Biochemist: The target is a bacterial BtpA/SgcQ family protein: MNRFRALFPGDKTIIGMIHLPPLPGYPESRGIDHAIQHAVADLHVLEQAGVDGVWIENEYDRPHRVTAEPETIAAMTAITRTVVQESNGVIVGCEILLNDPKASLAVARMSGAGFIRTDYFVDAMTRPEYGEFEIDADNLLIYRSAIDADDILILADIQVKYARMIRKRPLRESAQLACEKQADAIVVTGDLTGDAPVVEHLREAAKGVAASGQDTPILIGSGLDAKNATTLLADCGGAIVGTALMRDKAVDAGSVRALMRSLGN

The starting binder is a nanobody, numbered sequentially: QVQLQESGGGLVQAGGSLRLSCAASGSTGRILIMGWYRQAPGKEREFVAAIRRRGSTDYADSVKGRFTISRDNAKNTVYLQMNSLKPEDTAVYYCAVYEGYRSSRLYWGQGTQVTVSS

Predicted structure:
């Protein structure tokens, strides 16, 4: 049975993104209470629009760190726990950017969040400004069990487009391996930040999922909006939606309602 | 923490009706999703229906129009009204709930047998 569908029933799951303002530890931070108020406001807009889940990330901690500092973990825990407590219908998830899925799991476990996203799960990748990203999916799964978090889902990007593959392989092979490493969903992104994937990428990932013998959902991880949603969702099980639904770095109620209406909500 | 008690199963003739109930106790938070799954002998467990805290529902295609899910948030209880039952509805029916407070836990009931005779 597919664990993802136990938290997200229905055929097409929509997870709305909450982009946090700069957190304590960054000079532009307006403090933890401001970040909490921002996150709760976005939660209410997304929840009223009928999304299935929300996903919290430290987008505006600039520059990002590869692994989290103690103050970032503490801030993310406080914010995520408050969002979980305020939720009246949506499943809450979190991610600490750029590559600290153990910290993300720890935050989720302590906060009551139901899932994390990780940009790097099975693919060895590099970015000019950050170098090579260390990955060890088996070690991550061991950690999840060690902190009593086996029920927390891992939504795993494959071949994330912001980075370059160290060893090239077809997208289907990354999808198959992610399923074999027990990803609870596969996330496919476009070529640039904010771009949607093309249908061929979704179908290629689907071949990899099929080859694994599992029914792991494929989610669009970027670029979904009201204009492309019907076309792209015909070939996958949902989307994590962000910048297309935002204005002035906050969720725009009109934009999220327009998307949800285009999906028959 | 959360304990689930299913009831309402039994033997019924084809075309008949049953109402399943599942009461959740021990919750310290909000139960965001409540649902029903079923497993026939020799088959994998399959989704039947789910209802979210705010009332929206989802159904498997095989039960749409015949089954209705509802919940009572004050009692933390979910119901499945099963009408026009068919022999292929024979299965153990499991309640499942997701609690989104303190721990993100998915809880399963022990199951209740539904048998539809032809």

Where does it sit?

Structural biologist: Its CDR loops and a few framework residues cover the target's N-terminal stretch and the loops around N88, G112 and D148. Every structure and effect on binding here comes from prediction, not laboratory measurement. Each mutant is built on the reference, the best design so far.

Biochemist: Binder R53, in CDR2, hydrogen-bonds to target N88, and Y101, in CDR3, packs on target Q85. Do R53Y and Y101G make the association less stable?

Structural biologist: No, it is predicted to become more stable, and this mutant becomes the reference. Y53 only grazes target N88, and G101 brushes V84, S111 and G112. Shedding a ring may let CDR3 settle, though either swap could be responsible.

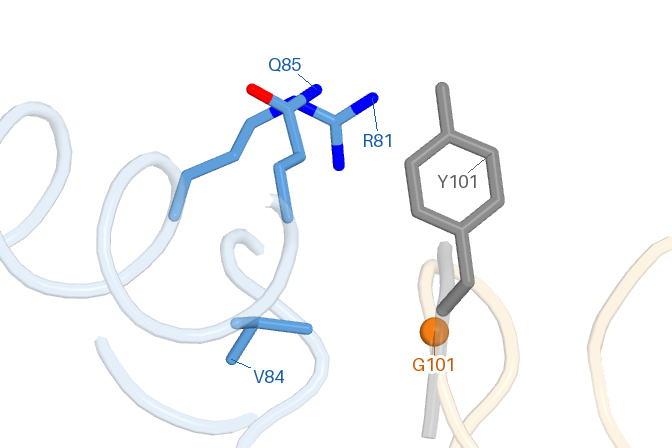
Y101G near target R81, V84 and Q85, with the old side chain gray, the new residue orange and the target blue. These views use one predicted model apiece and draw its polar contacts as dashes; the text counts only contacts that most of the models share.

Biochemist: Binder D58, in CDR2, lies against target P9 and G10. L106, in CDR3, touches target A6 and makes a backbone hydrogen bond to D151. Is binding enhanced by D58Y with L106F?

Structural biologist: Yes, greatly, in the prediction, so both carry forward. Y58 keeps the same partners, while F106 adds packing on target L7 and D151. The rings probably cover these largely nonpolar patches better.

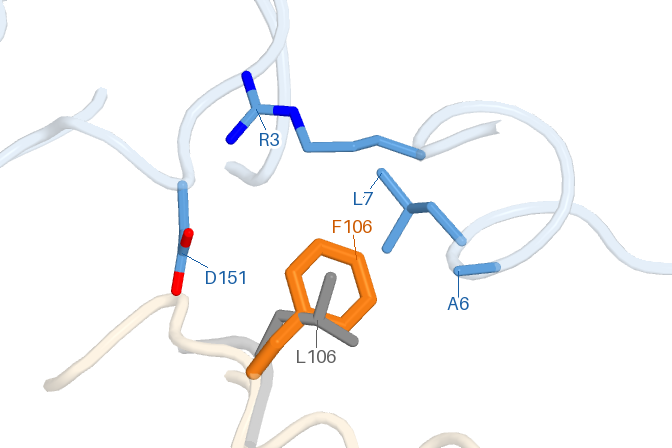
L106F with target R3, A6, L7 and D151.

Biochemist: In CDR1, T28 has no steady contact and I33 rests on target P9. Do T28G and I33V improve complementarity?

Structural biologist: Yes, modelled binding improves, making this the reference. V33 still meets target P9 and G28 stays free. Over in CDR3, G101 gains a backbone hydrogen bond with target G112 and S104 packs on I152, so the benefit may be indirect.

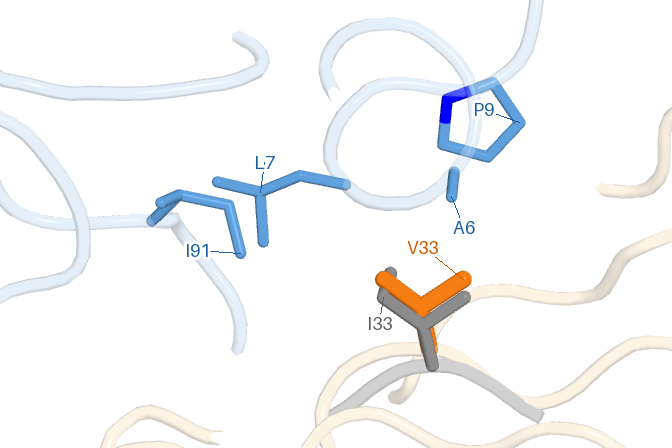
I33V with target A6, L7, P9 and I91.

Biochemist: G101 now has that backbone bond, and CDR3's R105 just skims target D148 and D151. After G101N and R105K, how well does it bind?

Structural biologist: Probably about as well as before, so the reference stays. N101 keeps the bond and adds another to the backbone of target V84, while K105 forms a salt bridge with D148. Stripping water from these polar groups may cancel the gain.

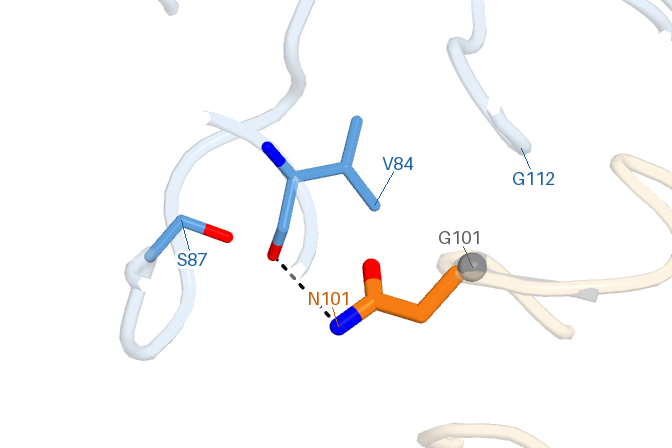
G101N with target V84, S87 and G112.

Biochemist: From those same contacts, do G101A and R105K destabilize the association?

Structural biologist: No, computed stability is about the same, and neither is kept. The bond to target G112 survives and the D148 salt bridge reappears. Position 101 seems to tolerate small side chains.

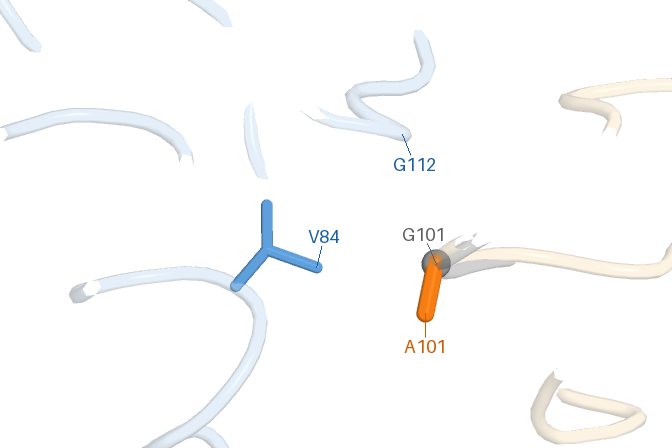
G101A beside target V84 and G112.

Biochemist: In CDR3, G100 grazes target G112, while S104 hydrogen-bonds to the backbone of target G112 and A113 and touches I152. Do G100R and S104L enhance binding?

Structural biologist: No, predicted binding is essentially unaltered, so the reference holds. R100 hydrogen-bonds to target S87 and the V90 backbone, and L104 packs on L7 and G114. But the serine's bonds go, as does G101's, which looks like an even trade.

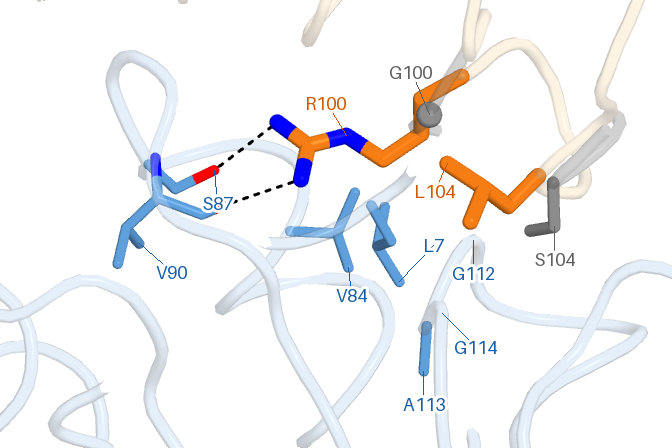
S104L and G100R with target L7, V84, S87, V90 and G112 to G114.

Biochemist: R30, in CDR1, hydrogen-bonds to the backbone of target S87, and R105 sits lightly by target D148 and D151. Do R30N and R105Y improve the fit?

Structural biologist: No, modelled binding worsens sharply. N30 makes no steady contact, presumably being too short. Y105 hydrogen-bonds to target R109 and D148, yet G101 loses its bond and S104 leaves I152. Both swaps also remove positive charge, so the cause is unresolved.

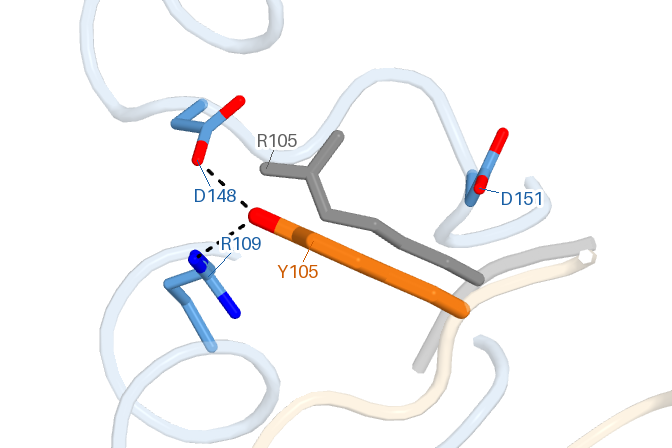
R105Y with target R109, D148 and D151.

Biochemist: In CDR2, R54 packs on target N88, and Y58 on target P9 and G10. How does it bind after R54I and Y58V?

Structural biologist: Probably less well than the reference. I54 hardly reaches target N88, and Y53 loses its packing there. V58 keeps both partners, but likely covers less than a ring does.

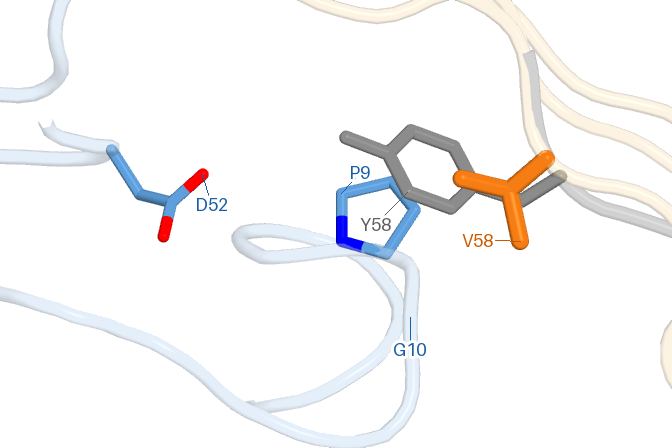
Y58V with target P9, G10 and D52.

Biochemist: Y98, in CDR3, packs on target L7, and R105 has its glancing contacts with the target aspartates. Do Y98N and R105G make the association less stable?

Structural biologist: Yes, far less stable in the prediction, with no reliable pose to read contacts from. Asparagine may be a poor partner for leucine, and glycine may loosen the loop.

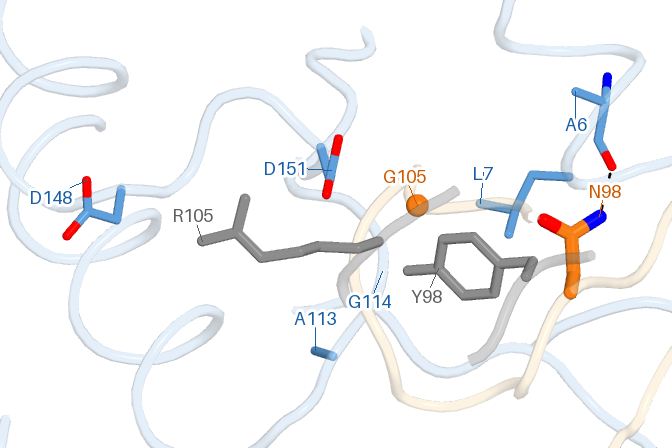
Y98N and R105G with target A6, L7, A113, G114, D148 and D151.

Biochemist: L32, in CDR1, lies on target G89 and I91, and Y58 on target P9 and G10. Is binding enhanced by L32P with Y58Q?

Structural biologist: No, it is expected to be greatly diminished, and the binder's placement becomes uncertain. Proline could distort CDR1, while glutamine lacks the ring's flat face.

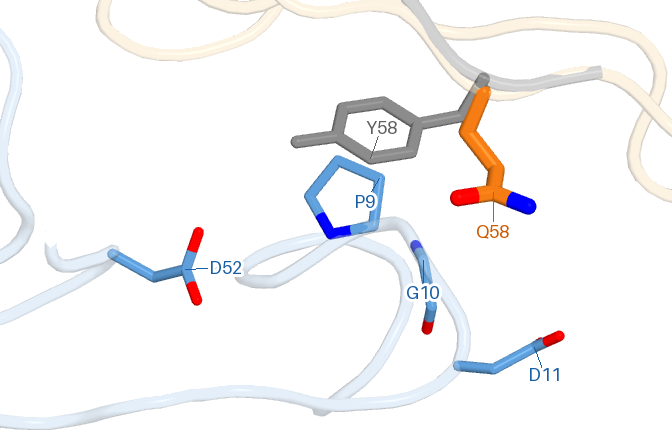
Y58Q, laid onto the reference pose, with target P9, G10, D11 and D52.

Biochemist: Take Y58 on that same patch, and G101 with its bond to target G112. Do Y58E and G101P improve complementarity?

Structural biologist: No, computed binding is much worse. E58 still touches target P9 and G10, but brings negative charge near target aspartates. P101 packs on target V84 and loses the G112 bond, perhaps because proline is rigid and has no amide hydrogen.

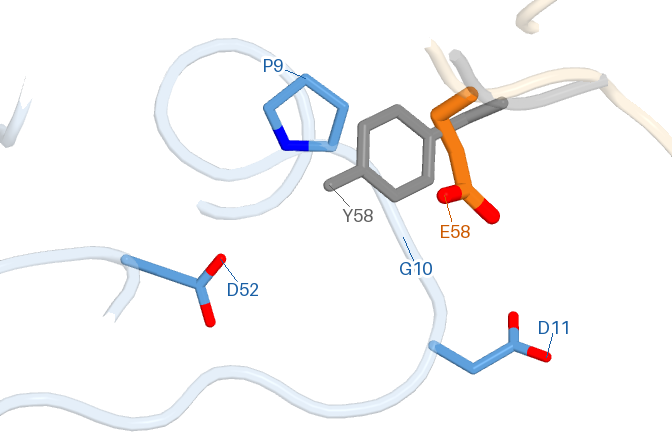
Y58E with target P9, G10, D11 and D52.

Biochemist: Y58 covers target P9 and G10, and F106 covers target A6, L7 and D151. After Y58D and F106L restore the starting residues, how well does it bind?

Structural biologist: Probably far less well. D58 gains a salt bridge with target R5 and a hydrogen bond to the G10 backbone. However, L106 packs only on A6, and Y53 leaves target N88 and G89. The polar gains apparently cannot replace the pair of rings.

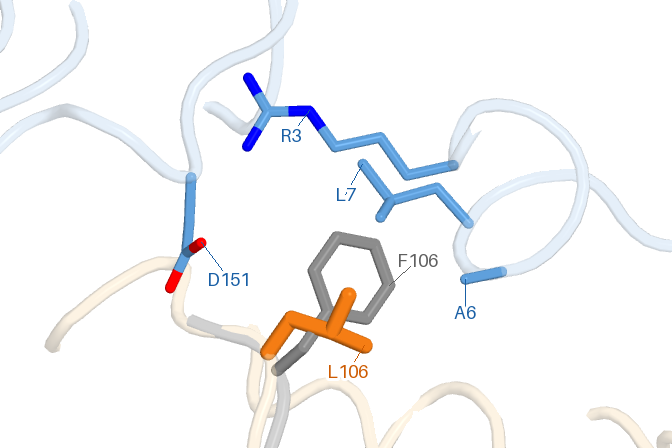
F106L with target R3, A6, L7 and D151.

Biochemist: With Y58 on target P9 and G10, and Y98 on target L7, do Y58F and Y98T destabilize the association?

Structural biologist: Yes, severely by prediction, and no dependable pose emerges. Phenylalanine keeps the ring, which makes Y98T the likelier cause, though the hydroxyl at 58 could matter.

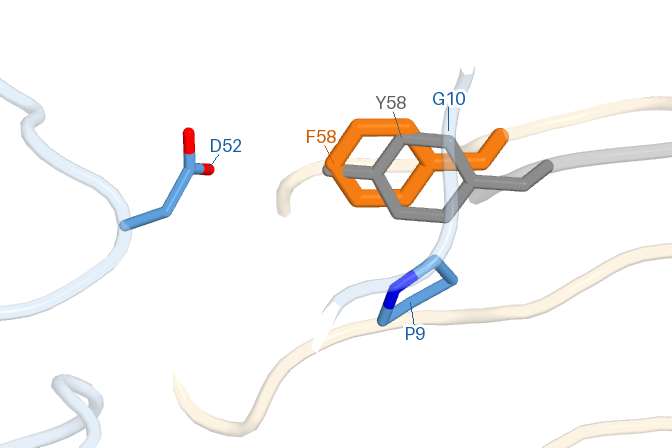
Y58F with target P9, G10 and D52.

Biochemist: R30 bonds to the backbone of target S87, and Y98 rests on target L7. Do R30N and Y98L enhance binding?

Structural biologist: No, predicted binding is greatly diminished, again without a trustworthy pose. The earlier R30N mutant still had one, hinting that a greasy side chain alone cannot replace Y98.

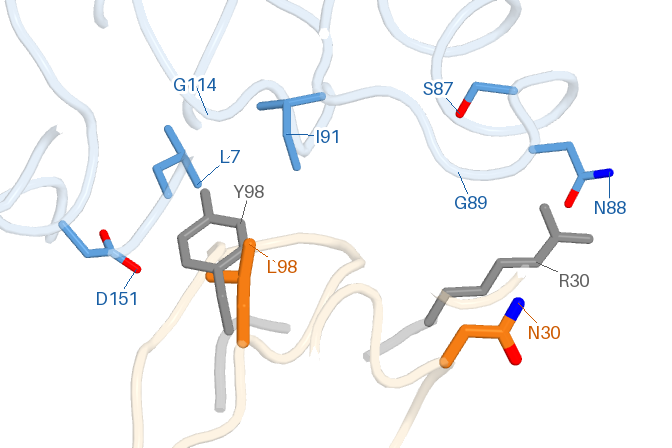
Y98L and R30N with target L7, S87, N88, G89, I91, G114 and D151.

Biochemist: Which design is best overall?

Structural biologist: The third mutant, carrying T28G, I33V, R53Y, D58Y, Y101G and L106F. It is predicted to bind far better than the start, with a confidently modelled interface: QVQLQESGGGLVQAGGSLRLSCAASGSGGRILVMGWYRQAPGKEREFVAAIRYRGSTYYADSVKGRFTISRDNAKNTVYLQMNSLKPEDTAVYYCAVYEGGRSSRFYWGQGTQVTVSS

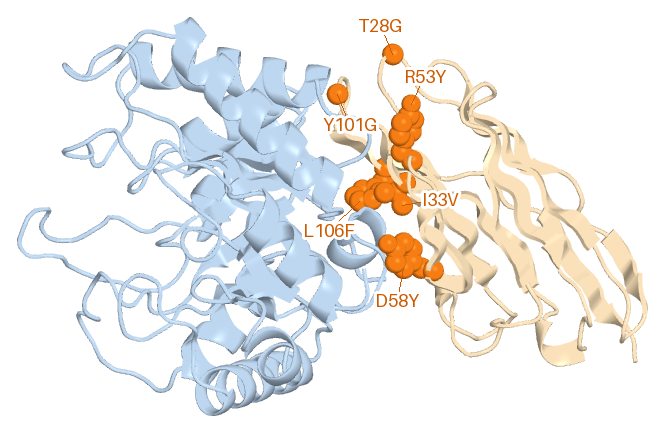
The final complex, with the target pale blue, the binder pale orange and changed side chains as orange spheres.

Biochemist: So what does this target want from a binder?

Structural biologist: The predictions favor aromatic cover for its N-terminal stretch: binder Y58 on target P9 and G10, Y98 on L7, and F106 on A6, L7 and D151. Around that, they favor nonpolar L32 on target I91 and V33 on P9, a long R30 reaching S87, and Y53 and R54 against N88. Binder R52 keeps its salt bridge with target D52 in the best design, though it is never varied.

Small residues suit binder position 101, beside target G112, and lysine appears as acceptable as arginine at 105. Extra hydrogen bonds or salt bridges do not guarantee a predicted gain. The predictions argue against replacing Y98 or R30, putting acidic or small residues at 58, removing the charge at 105, and placing proline at 32 or 101. Since every swap comes paired with another, each single-position preference remains an inference.